# Substitutions in a minibinder designed against ThiS

The target is the bacterial sulfur carrier protein ThiS: MKISLNGEQTETTAQTVAELLELLQVTPVGVAVAVNQNVVRRADHPSKALSEGDTVEIIRAVQGG

The starting design is a 92-residue minibinder: SKERYRRSIKRALRKAKELLKDLEDVGIFEMIPESENDRRAKRIVKEGKEVYEYAKRVVDDVESEEELRKIDKKLKRKATLMLLILIPMLAQ

This is the structural model for those sequences.
Amino acid sequence: MKISLNGEQTETTAQTVAELLELLQVTPVGVAVAVNQNVVRRADHPSKALSEGDTVEIIRAVQGG
Amino acid sequence: SKERYRRSIKRALRKAKELLKDLEDVGIFEMIPESENDRRAKRIVKEGKEVYEYAKRVVDDVESEEELRKIDKKLKRKATLMLLILIPMLAQ
Repeated sequence: MKISLNGEQTETTAQTVAELLELLQVTPVGVAVAVNQNVVRRADHPSKALSEGDTVEIIRAVQGG
Repeated sequence: SKERYRRSIKRALRKAKELLKDLEDVGIFEMIPESENDRRAKRIVKEGKEVYEYAKRVVDDVESEEELRKIDKKLKRKATLMLLILIPMLAQ
């Protein structure tokens, strides 16, 4: 399916947010995800389905002081 | 319609204003970046502030429905990105 990932059109076989993060080799701890402008909590990553044309934003938490 | 987009932009402006205040309160502007990811997050917030200020300045004066739609979309995307940056900072 084709999605917009961080502003770029991306083709993926992932069917959930959790699968997308796994394919991208992104650990879910310390990341924030939104699908279609709605925040997806970490506990919901495995159940949040992706659909054709979804807009996905992924941001890693800042570490600085 | 133009007026529907103006209302949408004004709602997004209120959300962006609150996000920018919260981001200031958690220290994003004073944070010393320790990684490229930190620098990228600071750029996103800076750009979000610029989009907010532009949209606030022009929302009542732009007459093009297409331009209002573009402003609305861009402002909402920046607000989403700023919220994603803010949430983990609040959890600390």

The site covers two stretches of target strand, V31 to A34 and E57 to R60, along with loop residues N6, G7, G30, Q37 and V39 and the tail from A61 to G65. The binder's third helix lies against the strands, while its second helix and the preceding loop meet R60 and the tail.

All structures and outcomes here are computational predictions, and none comes from an assay. Each variant is compared with the parent sequence, meaning the best design up to that point.

## L81M

What does L81M do in the binder's third helix? The variant ranks far worse and is set aside. L81 rests against target E57 and I59, whereas the methionine version cannot be placed on the target with confidence. Both side chains are hydrophobic, so the site may need leucine's compact, branched shape.

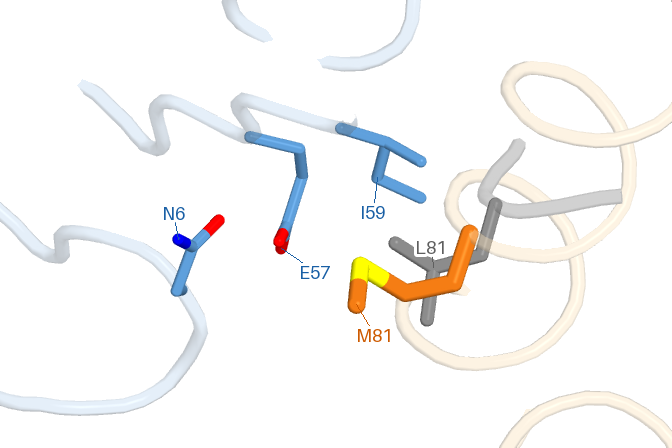
L81M near target N6, E57 and I59, with the old side chain in gray, the new one in orange and target residues in blue. These views use one predicted model apiece and draw its polar contacts as dashes; the description keeps to bonds found in a majority of the models.

## I32E+E34K

How does the binder's loop take I32E+E34K? The pair ranks better and becomes the parent sequence. Position 32 only grazes target G64 and G65, before and after. E34 contacts target G64, and K34 extends that contact to G65. Lysine may suit the tail's negatively charged end, and glutamate an exposed loop position, but neither is tested alone.

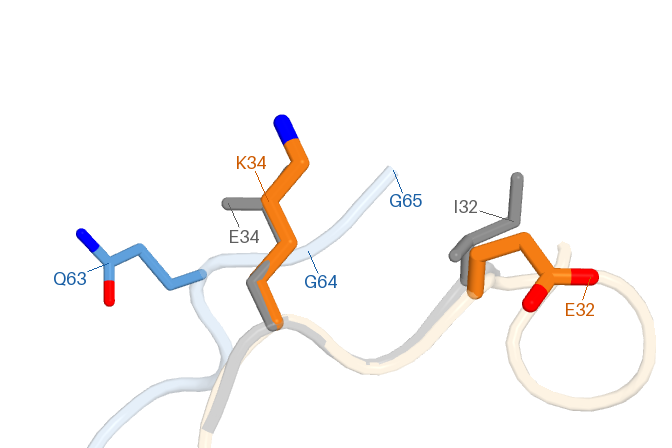
E34K and I32E beside target Q63, G64 and G65.

## K34H+L81H

What follows from introducing two histidines, K34H+L81H? The result ranks far worse, with no reliable bound arrangement. In the parent sequence, K34 meets target G64 and G65, and L81 meets target E57 and I59. A polar ring is plausibly a poor replacement for leucine beside I59, though either substitution could be responsible.

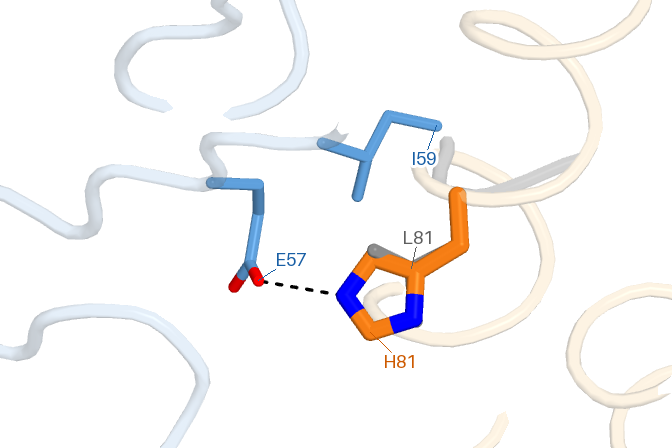
L81H with target E57 and I59.

## K34H

And K34H by itself? It also ranks far worse, so lysine stays. H34 keeps the contact with target G65 but loses G64, while binder I85 picks up target I59. Histidine is shorter and mostly uncharged, which may suit the tail less well, but these small contact changes hardly explain so large a drop.

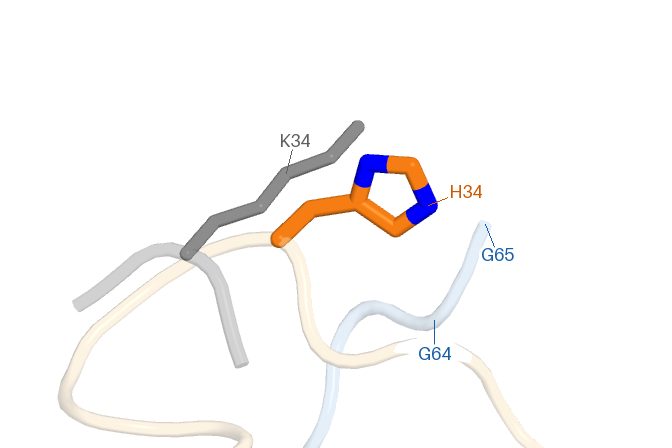
K34H next to target G64 and G65.

## P88L

How does P88L fare near the end of the third helix? It ranks better and is carried forward. P88 touches target A61, whereas L88 spreads across target G30, V31, A32 and I59. Leucine probably fills this nonpolar patch more completely, and it restores a backbone NH that proline cannot offer the helix.

Elsewhere, binder A41 gains contact with target V62. The improvement comes even though binder M31 leaves target G64 and binder N37 loses its hydrogen bond to the target's R60 backbone.

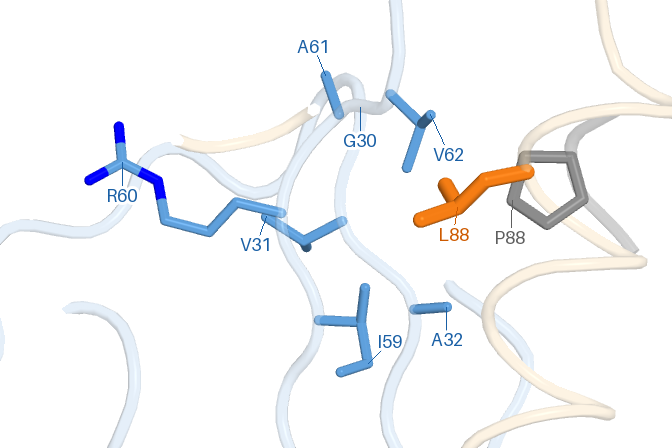
P88L among target G30, V31, A32, I59, R60, A61 and V62.

## N37E+T80Y

What happens with N37E+T80Y, one substitution in each interface helix? This variant ranks far worse, and its placement is uncertain. Binder N37 lies against target R60, and binder T80 against target Q37. Glutamate could in principle pair with the arginine, while tyrosine may be too bulky for threonine's space. Their separate effects are unknown.

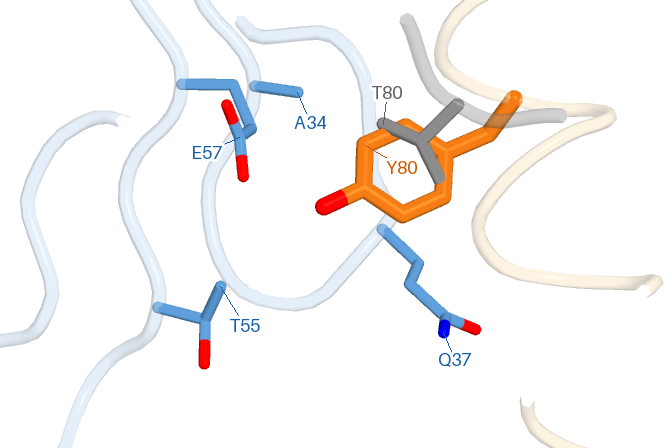
T80Y near target A34, Q37, T55 and E57.

## R40G+R77V

Can the binder exchange two arginines through R40G+R77V? The exchange ranks far worse and yields no dependable complex. R40 only brushes target N6, I58 and I59, but R77 forms a salt bridge with target E57 and a hydrogen bond to the target's N6 backbone. A valine side chain can make neither, and glycine may also loosen the second helix.

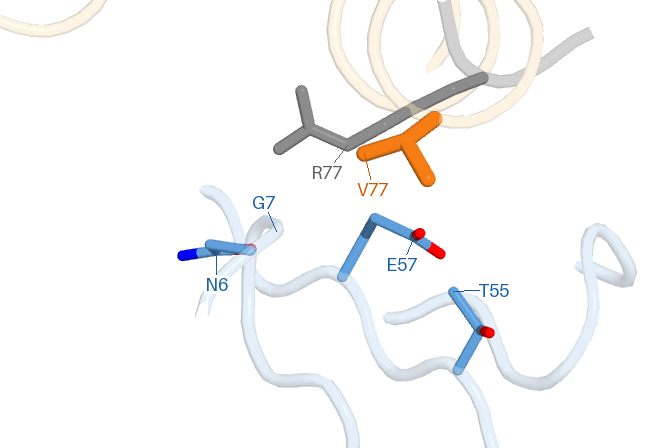
R77V with target N6, G7, T55 and E57.

## N37L+L88A

Where does N37L+L88A land? It ranks far worse, without a convincing position on the target. Alanine is probably too short to cover target G30, V31, A32 and I59 as L88 does. Replacing binder N37 also puts a nonpolar side chain beside the charged target R60, so the loss may have two sources.

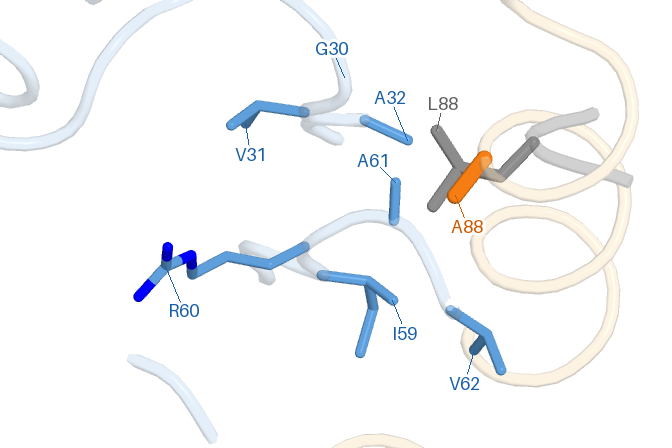
L88A facing target G30, V31, A32, I59, R60, A61 and V62.

## L84V+L88F

What comes of resizing two leucines with L84V+L88F? The variant ranks far worse, and no trustworthy complex emerges. L84 sits at the center of the site, on target A32, V33, A34, E57 and I59. Valine is shorter and less favorable in a helix, while phenylalanine may crowd the neighboring patch that L88 occupies.

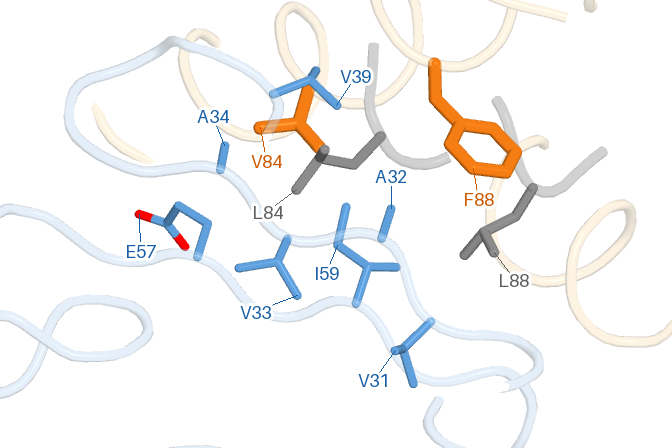
L84V and L88F against target V31, A32, V33, A34, V39, E57 and I59.

## K34E+L81R

How do the charge changes in K34E+L81R play out? Together they rank far worse. R81 keeps leucine's contacts with target E57 and I59 and adds a salt bridge to E57. K34 has no persistent target contact in this parent sequence, and E34 only skims target Q63. Binder I44 gains target I59, while binder D38 loses target Q63.

A new salt bridge is therefore no guarantee of improvement. Placing a charge against I59 may cost more than the bridge returns, although the reversal at position 34 could contribute.

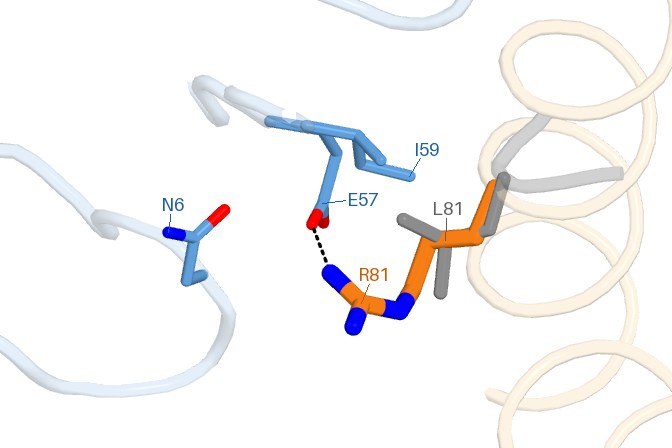
L81R beside target N6, E57 and I59.

## L81N+L84W

What is the effect of L81N+L84W? It ranks far worse and leaves the binding geometry unresolved. Both leucines contact target E57 and I59, and L84 also covers target A32 to A34. Asparagine removes hydrophobic surface, while tryptophan may be too large to let the helix lie close to the strands.

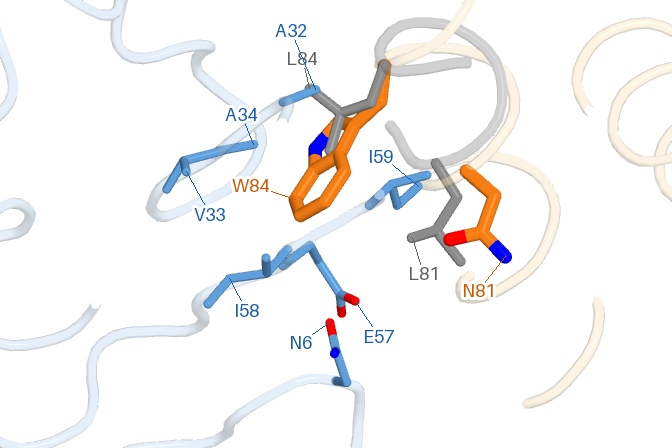
L84W and L81N near target N6, A32, V33, A34, E57, I58 and I59.

## I28Y+V51A

What about I28Y+V51A, in the binder's loop and second helix? This pair ranks better and becomes the new parent sequence. Neither position makes a lasting target contact, before or after. Binder L88 gains target V62, and binder D38 loses target Q63. The contacts leave the improvement largely unexplained, though a change in the binder's own packing is one possibility.

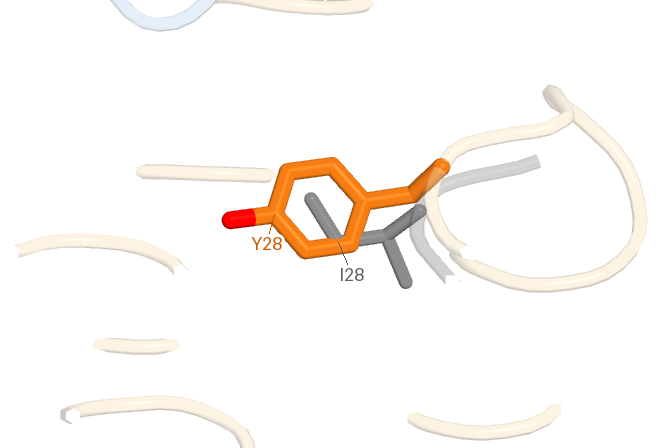
I28Y, with no target residue close enough to be drawn.

## A41V+L88F

How does the added bulk of A41V+L88F fare? The variant ranks far worse, with no secure placement. Binder A41 touches target V62, and L88 now reaches target G30, V31, A32, I59, R60 and V62. Enlarging both may overfill the space around V62, and valine is also a weaker helix former than alanine.

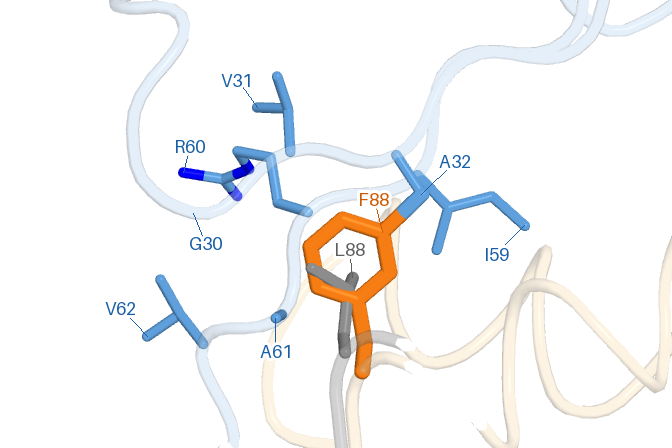
L88F among target G30, V31, A32, I59, R60, A61 and V62.

## L83R+L88F

What happens when the combination is L83R+L88F? It too ranks far worse and has no well-defined bound position. L83 lies on target V39, a nonpolar partner that offers arginine's charge nothing. L88F has now appeared in three unsuccessful pairs, which casts suspicion on the ring without isolating its effect.

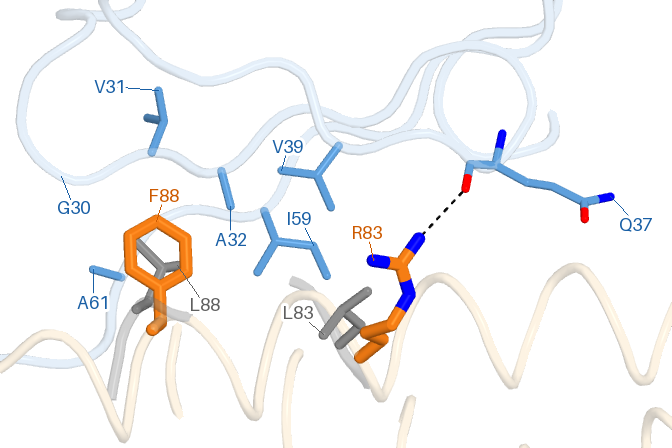
L88F and L83R with target G30, V31, A32, Q37, V39, I59 and A61.

## M31L+K76L

How do two new leucines, M31L+K76L, compare? They rank worse and are not kept. M31 contacts target V62 and Q63, whereas L31 meets G64 instead. K76 lies along target Q37, which the shorter L76 hardly reaches.

Binder Q92 trades its contact with target Q63 for a hydrogen bond to the V62 backbone, and binder N37 and D38 lose target R60 and V62, respectively. The longer original side chains may be better at holding these edges of the interface.

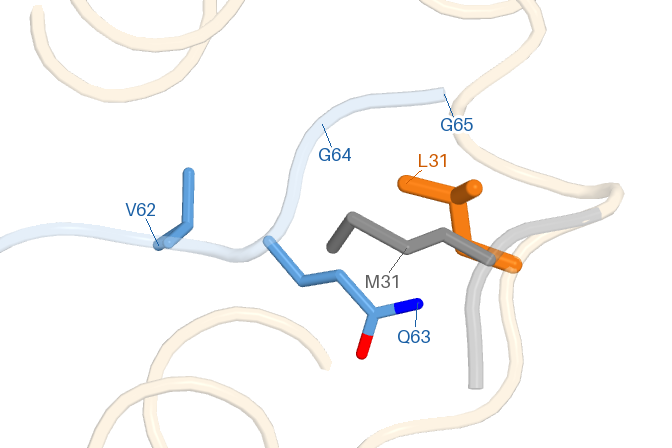
M31L beside target V62, Q63, G64 and G65.

## I87L+L88W

What does I87L+L88W bring to the third helix? The design ranks far worse, and its position on the target becomes uncertain. I87L shifts the branching of a side chain that touches target V39. L88W is the bigger change, putting a double ring where leucine fits between target A32, I59 and V62. Crowding there is a plausible but unconfirmed cause.

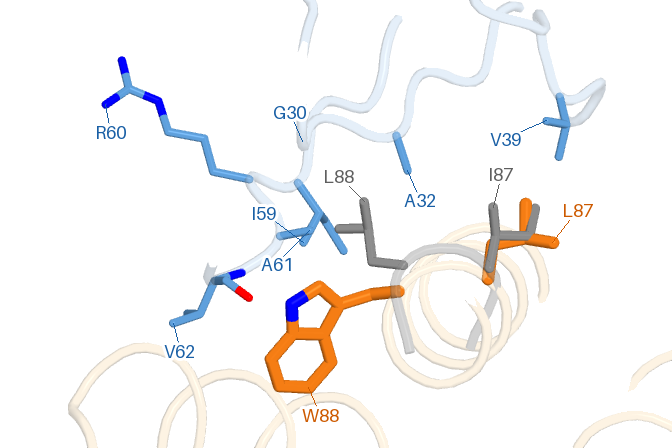
L88W and I87L near target G30, A32, V39, I59, R60, A61 and V62.

## R40I+L83F

How does R40I+L83F turn out? It ranks far worse. In this parent sequence, R40 forms a hydrogen bond to the target's I58 backbone, while I40 makes no consistent contact. F83 still touches target V39, as leucine does, but binder I85 loses target I59 and binder L88 loses target G30. The missing hydrogen bond or a helix displaced by the ring could account for the drop.

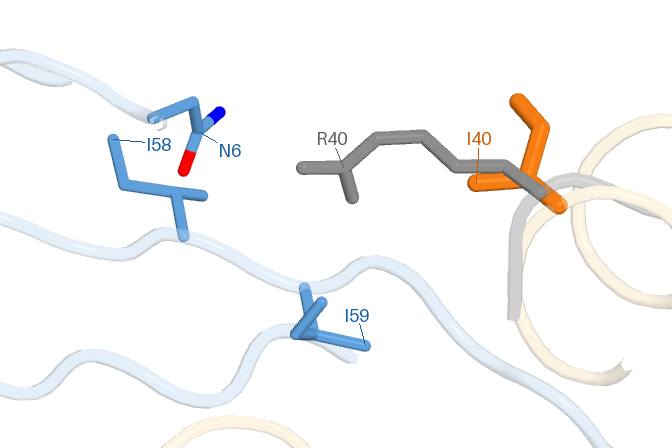
R40I with target N6, I58 and I59.

## K34L+L83Y

What is the outcome of K34L+L83Y? The variant ranks worse, so the parent sequence stands. K34 lightly touches target G64 and G65, whereas L34 settles against Q63, which binder D38 also regains. Y83 keeps the contact with target V39. The contacts give no clear reason for the decline, though lost charge or added bulk might matter.

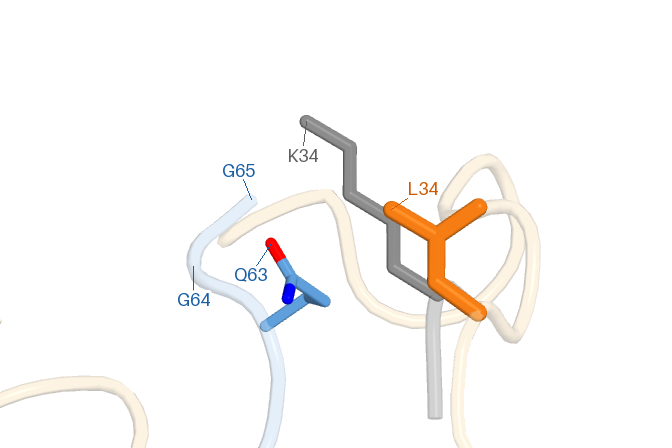
K34L next to target Q63, G64 and G65.

## The resulting design

The best design overall carries I28Y+I32E+E34K+V51A+P88L: SKERYRRSIKRALRKAKELLKDLEDVGYFEMEPKSENDRRAKRIVKEGKEAYEYAKRVVDDVESEEELRKIDKKLKRKATLMLLILILMLAQ

It ranks far better than the starting design, and its interface is predicted with confidence.

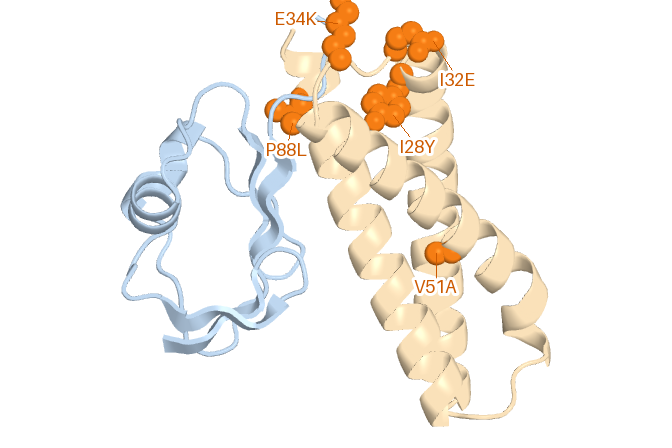
The whole final complex, with the target in pale blue, the binder in pale orange and side chains that differ from the start as orange spheres.

## What ThiS wants from a binder

The predictions favor a row of leucines at binder positions 81, 84 and 88, covering the target strands around A32 and I59. The clearest evidence comes from single substitutions: leucine ranks above proline at 88 and far above methionine at 81. Binder L83 and I87 extend this hydrophobic face to target V39, while A41, I85 and M89 meet target V62.

Around that core, the favored design keeps polar side chains that reach specific partners. Binder R77 engages target E57 and the N6 backbone, R40 bonds to the target's I58 backbone, N37 meets target R60, and K76 and T80 lie against target Q37. Along the target's tail it keeps binder M31, D38 and Q92, with lysine preferred to histidine at 34.

The predictions argue against aromatic rings at 83, 84 and 88, smaller side chains at 84 and 88, polar or charged residues at 81 and 83, and removal of the arginines at 40 and 77. These cautions come from paired substitutions, so each is less certain than a single-substitution result.